User: The target is the PrcB C-terminal domain-containing protein from Flavobacterium.

Target sequence: MKQIITLFSFLFLLTSCSNDNNSNQSDVSFSTVVQKDLSPSDQKPIAETKVVITDAQAWNAFITKISVVNEESKYFIDTNIDFTKFQIIAVIDQKYLNGGHTIDITKIAENKNKIYVKVEKLHTGNIATVLTQPYHIVKIAKSSKEVIFL

Starting binder sequence: ETELARVLRESQVIIQEEGDDPEAVLKVIKLLKRLYKNYDGLTEADKKDLKQLIKNVKKYRRELKAEQGGEHHHHQ

The predicted pose of the binder on its target:
Amino acid sequence: MKQIITLFSFLFLLTSCSNDNNSNQSDVSFSTVVQKDLSPSDQKPIAETKVVITDAQAWNAFITKISVVNEESKYFIDTNIDFTKFQIIAVIDQKYLNGGHTIDITKIAENKNKIYVKVEKLHTGNIATVLTQPYHIVKIAKSSKEVIFL
Amino acid sequence: ETELARVLRESQVIIQEEGDDPEAVLKVIKLLKRLYKNYDGLTEADKKDLKQLIKNVKKYRRELKAEQGGEHHHHQ
């Protein structure tokens, strides 16, 4: 009788621990600021980038940096970001020899200590032989948590 | 302008102007293959991307030929 009760208690603990490695995470809402291609420039190349932007000065510097060929802020859904309430997550892919590539922030999750950003490349090219450089910028609520890119 | 940039621009013009012609698309495939085989200025990333691009253009040409080859003269 006592051994059977102990075994059942042990089995309950095992089953409660086995469902999902991410079961202690919560989804973080995010909204797209922009998702498109940069036009690469030989004179001022832009590196692959995964960055968190937490103030207006850094945001304006980032916009200037990526606006080599085009004024990229013309394509932003949100141009004025209140950095007391929000922060920016930006990803810039490598340059490609063709169009039809994307870089995609597909999920953001958090636990008590960290924010996790899932970065994927959902589209991998077409036949248009043009130089492109995909990027994706999102807005999330301001947080002091460390951001980890996956 | 690098040889890579020149070939991509030349290929893009052909695709834009004659992309519905399988023989014009074959010219693009030949330009890209020659670049892949002969141009020493390609990075390893560029080689990988160029190889995949050639495969995509070959596939596009096969599909284009299949669409046009499905048409035939009807005896009216």

Reply: All structures and binding effects discussed here are computed predictions, and none has been measured.

User: Explain what Q to P at position 12 and I to A at position 15 do to predicted binding.

Reply: They greatly impair it, so the starting design remains the reference. In the binder's first helix, Q12 hydrogen-bonds with target T129 and rests against V130, while I15 meets target I127. The new design has no reliable pose. Proline disrupts helices and alanine offers little hydrophobic surface, so either could be responsible.

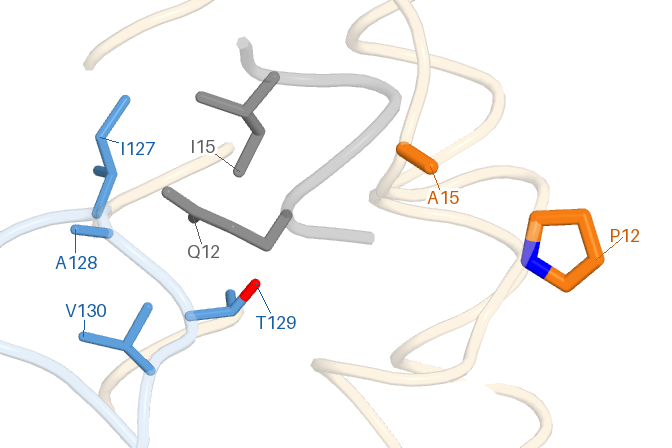
Q to P at 12 and I to A at 15, overlaid on the earlier pose near target I127, T129 and V130, with old side chains gray, new ones orange and target residues blue. Only one of the repeated predictions is pictured each time, with dashes for its possible hydrogen bonds; the text goes by what most predictions agree on, which may be fewer bonds.

User: True or false: L to Q at position 4 with N to H at position 56 changes predicted binding very little.

Reply: False; it deteriorates, and the placement becomes uncertain. Binder L4, in the first helix, lies against target L97, whereas N56, in the third, only grazes N98 and G125 to I127. Losing a hydrophobic contact may matter, but the histidine's effect cannot be separated out.

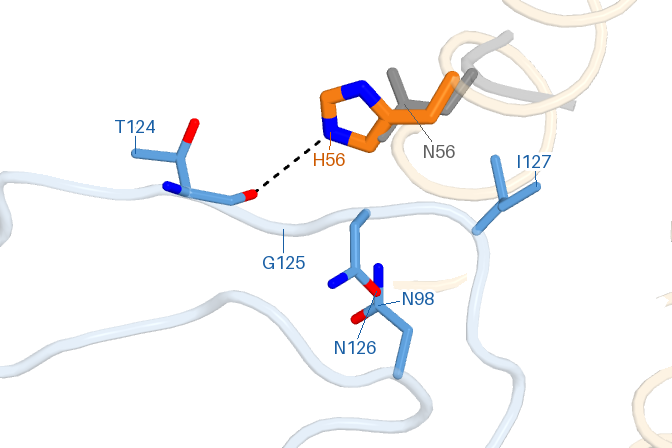
N to H at 56, near target N98 and T124 to I127.

User: What do D to N at position 46 and L to E at position 50 do to the strength of the complex?

Reply: They are predicted to weaken it severely, leaving no dependable pose. In the third helix, D46 skims target L97 and L50 presses against it. A charged glutamate beside that leucine is a plausible cause, though D46 also loses its charge.

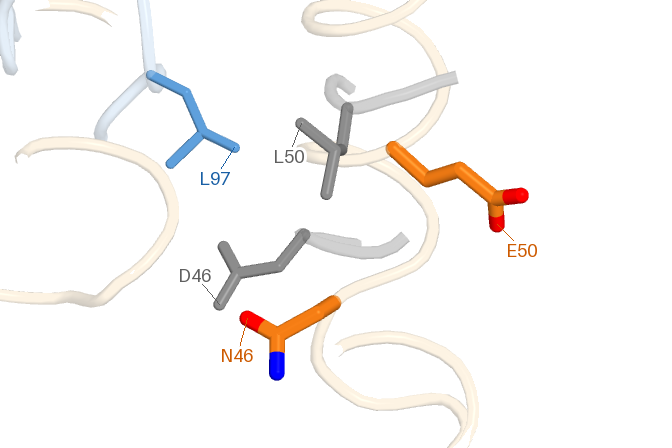
D to N at 46 and L to E at 50, overlaid on the earlier pose beside target L97.

User: Explain what L to R at position 4 does to binding.

Reply: It impairs predicted binding. The arginine forms a salt bridge with target D42, but gives up leucine's contact with L97 and approaches the similarly charged K95. In this setting, the bridge apparently does not repay those costs.

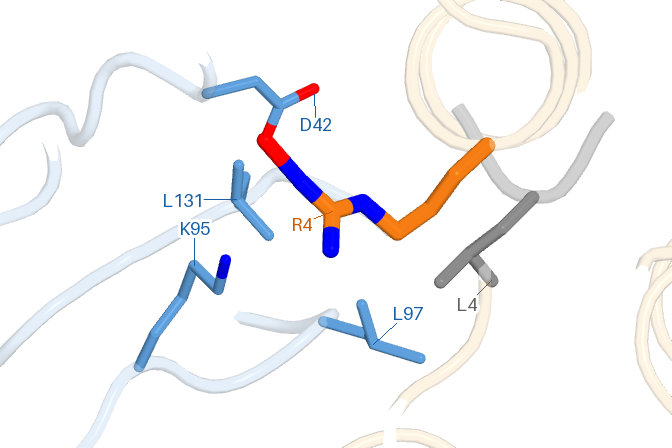
L to R at 4, with target D42, K95, L97 and L131.

User: True or false: I to L at position 15 makes little difference to predicted binding.

Reply: False; it gets worse. Both side chains sit against target I127, so the contacts do not explain the decline.

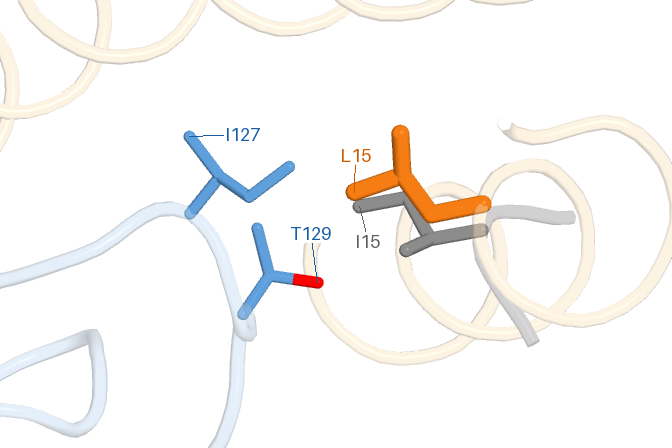
I to L at 15, beside target I127 and T129.

User: What do L to S at position 8 and S to H at position 11 do to the strength of the complex?

Reply: They weaken it sharply in the prediction, and no clear binding position emerges. Binder L8 nestles among target L97, T129 and L131, with its backbone hydrogen-bonded to T129, which S11 also touches. Serine probably leaves that patch underfilled, while histidine may crowd the threonine.

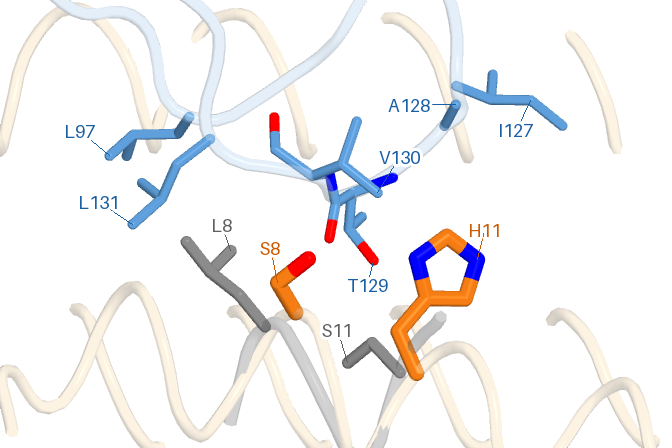
L to S at 8 and S to H at 11, overlaid on the earlier pose near target L97, T129 and L131.

User: Explain the effect on binding of Q to R at position 12, K to R at position 33 and V to L at position 57.

Reply: Together they impair predicted binding. R12 keeps the hydrogen bonds to target T129 but loses the packing against V130. Position 57, in the third helix, still meets target I127, and position 33, in the second, makes no lasting contact either way. The V130 loss is a possible cause, but is not isolated.

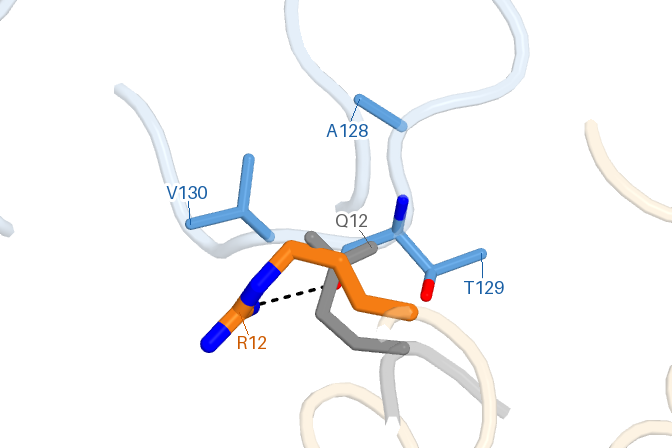
Q to R at 12, beside target A128, T129 and V130.

User: True or false: Q to N at position 12 changes predicted binding very little.

Reply: False; it improves, and this design becomes the reference. Asparagine preserves the hydrogen bonds with target T129 and the contact with V130, and now also packs against T129. The shorter amide seems to fit this loop more snugly.

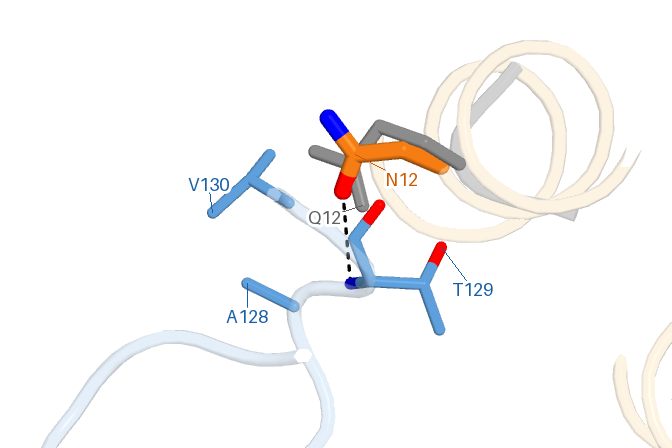
Q to N at 12, beside target A128, T129 and V130.

User: What do L to R at position 4 and I to L at position 15 together do to the strength of the complex?

Reply: They are predicted to weaken it greatly. R4 pairs with target D42 and still reaches L97, but lies near K95. The binder shifts, L15 only brushes target I127 and T129, and N12 loses both its packing on T129 and its hydrogen bond to that residue's backbone. The pair appears to loosen the first helix's hold.

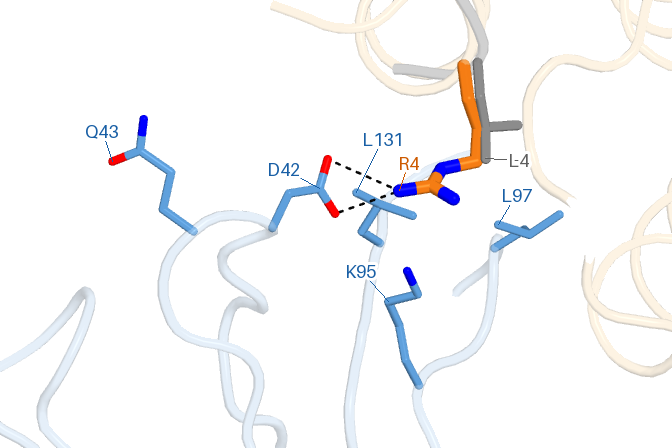
L to R at 4, with target D42, Q43, K95, L97 and L131.

User: Explain what L to F at position 8 and D to N at position 46 do to binding.

Reply: They badly impair predicted binding, and the pose is unresolved. Phenylalanine may be too bulky for leucine's place among target L97, T129 and L131. In the current reference, D46 also forms a salt bridge with target K95, which neutral asparagine cannot make. Either could explain the loss.

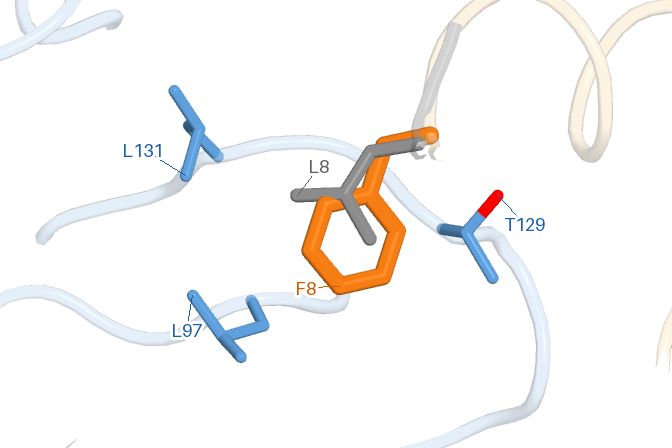
L to F at 8, overlaid on the earlier pose among target L97, T129 and L131.

User: True or false: I to V at position 15, L to I at position 53 and Y to F at position 60 barely change predicted binding.

Reply: False; it deteriorates drastically, with no trustworthy pose. In the reference, binder I15 and Y60 both contact target I127, while L53 lies against N98 and T129. The substitutions shorten one side chain, move a branch point and remove a hydroxyl. The result suggests that exact shape matters, without showing where.

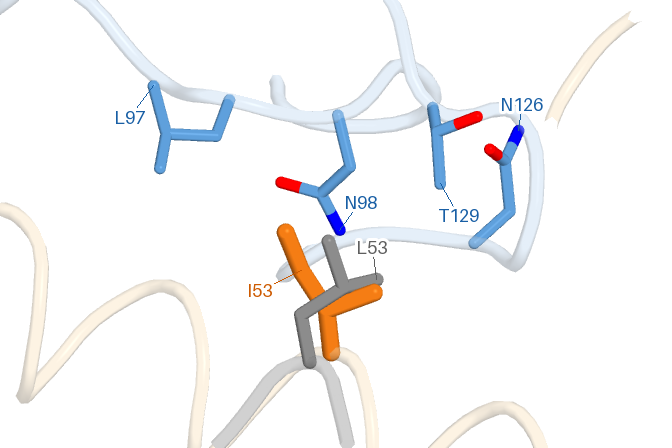
L to I at 53, near target L97, N98, N126 and T129.

User: What do I to L at position 15 and N to K at position 56 do to the strength of the complex?

Reply: They strengthen it in the prediction, and both enter the reference. L15 keeps the contact with target I127. Where N56 only grazed I127, the longer lysine lies against target G125 and hydrogen-bonds to its backbone. Lysine is the likelier source of the gain, since L15 alone was unfavorable in the starting design.

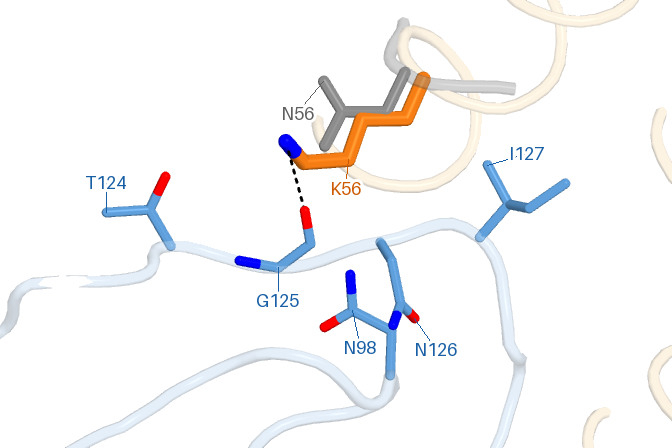
N to K at 56, near target N98 and T124 to I127.

User: Explain what T to I at position 2, D to G at position 49 and L to I at position 50 do to binding.

Reply: They impair predicted binding. Position 2, in a binder loop, stays marginal near target D42, and I50 still contacts target L97. Glycine, however, loses D49's hydrogen bond to target Q94 and most of its contact with L97, and may destabilize the third helix. It is the main suspect, though not tested alone.

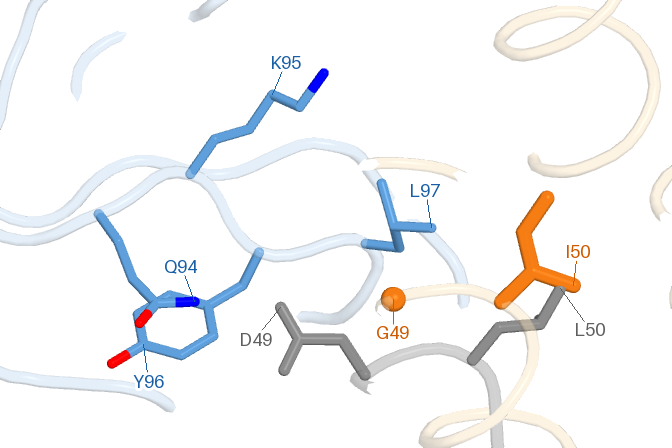
D to G at 49 and L to I at 50, beside target Q94 to L97.

User: True or false: K to N at position 56 changes predicted binding very little.

Reply: False; it deteriorates steeply. Asparagine loses the hydrogen bond and packing with target G125, and merely skims I127. This single reversal isolates the lysine's contribution, which probably comes from having the length to bring an amino group to the target's backbone.

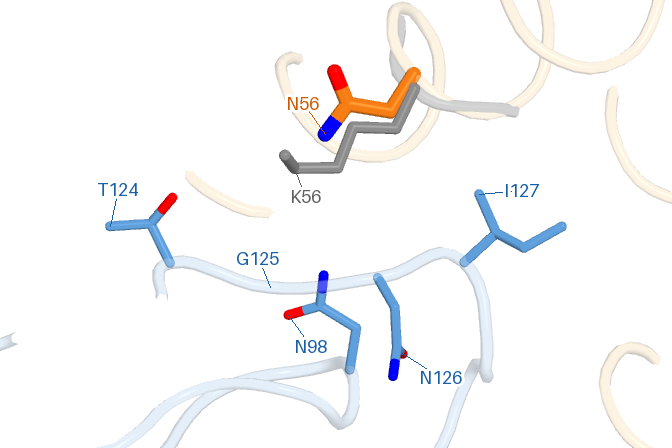
K to N at 56, near target N98 and T124 to I127.

User: What does V to I at position 57 do to the strength of the complex?

Reply: Nothing notable is predicted, and the reference keeps valine. Both residues rest against target I127, so the extra carbon seems to be accommodated without adding anything useful.

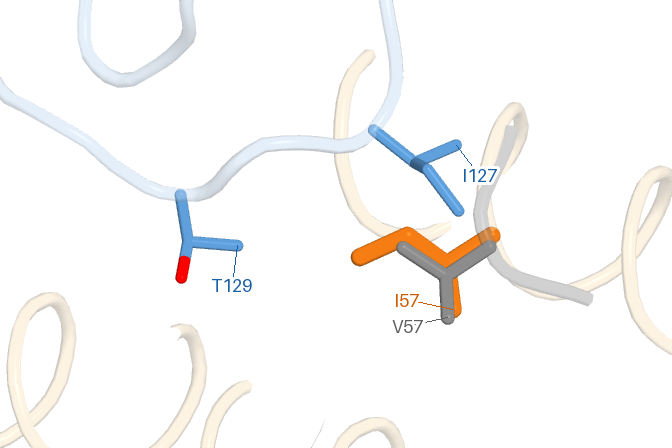
V to I at 57, beside target I127 and T129.

User: Explain what N to Q at position 12 and K to Y at position 27 do to binding.

Reply: They greatly impair predicted binding, and the binder has no settled pose. The first replaces the asparagine fitted against target T129 and V130, so the decline agrees with the earlier preference for the shorter amide. K27, in the second helix, has no persistent target contact, but tyrosine there could act indirectly.

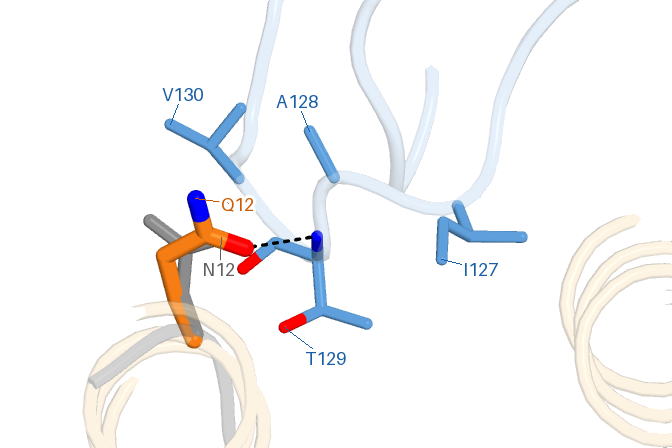
N to Q at 12, beside target I127 to V130.

User: True or false: L to R at position 4, A to N at position 5 and A to S at position 45 change predicted binding very little.

Reply: False; it improves, and all three join the reference. R4 again bridges to target D42 near K95, but now trades L97 for packing against L131. N5 lightly touches target D42 and L131, where alanine grazed only L131, and S45 newly brushes Q94. Binder D46 gains packing on L97 while L50 and L53 lose it, and N12 loses its hydrogen bond to the T129 backbone. Arginine's value seems to depend on its surroundings, and no single substitution can be credited.

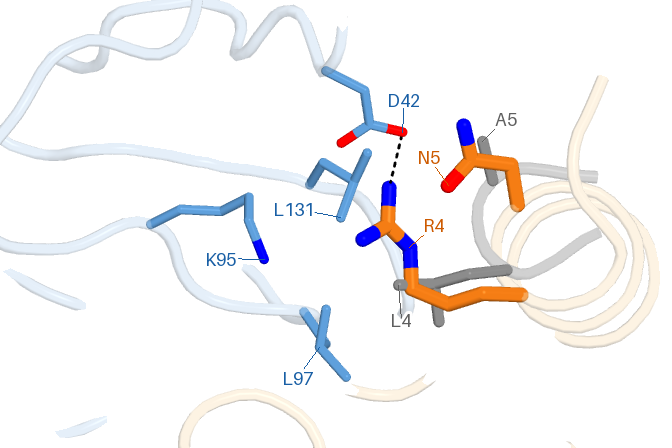
L to R at 4 and A to N at 5, with target D42, K95, L97 and L131.

User: Which design is best overall?

Reply: That last one, which has a confidently modelled interface and is predicted to bind far better than the start. It carries R4, N5, N12, L15, S45 and K56.

Final binder sequence: ETERNRVLRESNVILQEEGDDPEAVLKVIKLLKRLYKNYDGLTESDKKDLKQLIKKVKKYRRELKAEQGGEHHHHQ

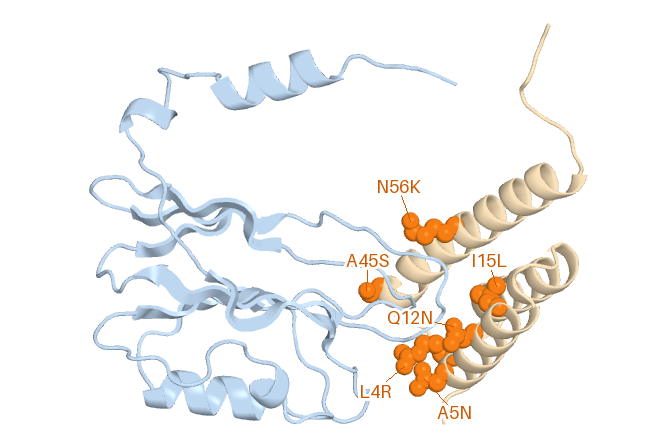
The final complex, with the target pale blue, the binder pale orange and side chains that differ from the start as orange spheres.

User: What does this target want from a binder?

Reply: The predictions favor a close fit of the first and third helices against the target's loops, chiefly around L97 and G125 to L131. The best-supported choices are binder N12, a short amide beside target T129 and V130, and K56, a long hydrogen-bond donor reaching the G125 backbone.

Around these, the favored designs keep a hydrophobic group against target I127: leucine or isoleucine at 15, valine or isoleucine at 57, and tyrosine at 60. Binder L8 fills the patch formed by L97, T129 and L131, with a small S11 and L53 also meeting T129. Aspartates at 46 and 49 pair with target K95 and Q94. Much of this evidence comes from combined substitutions, so the individual requirements are less certain.

The predictions argue against proline at 12, glycine at 49, a negative charge at 50, and much smaller or bulkier residues at 8, although each was tried only alongside other changes. They also caution against adding R4 just for its salt bridge to target D42: it appears in an improved design only with N5 and S45, on a binder already carrying N12, L15 and K56.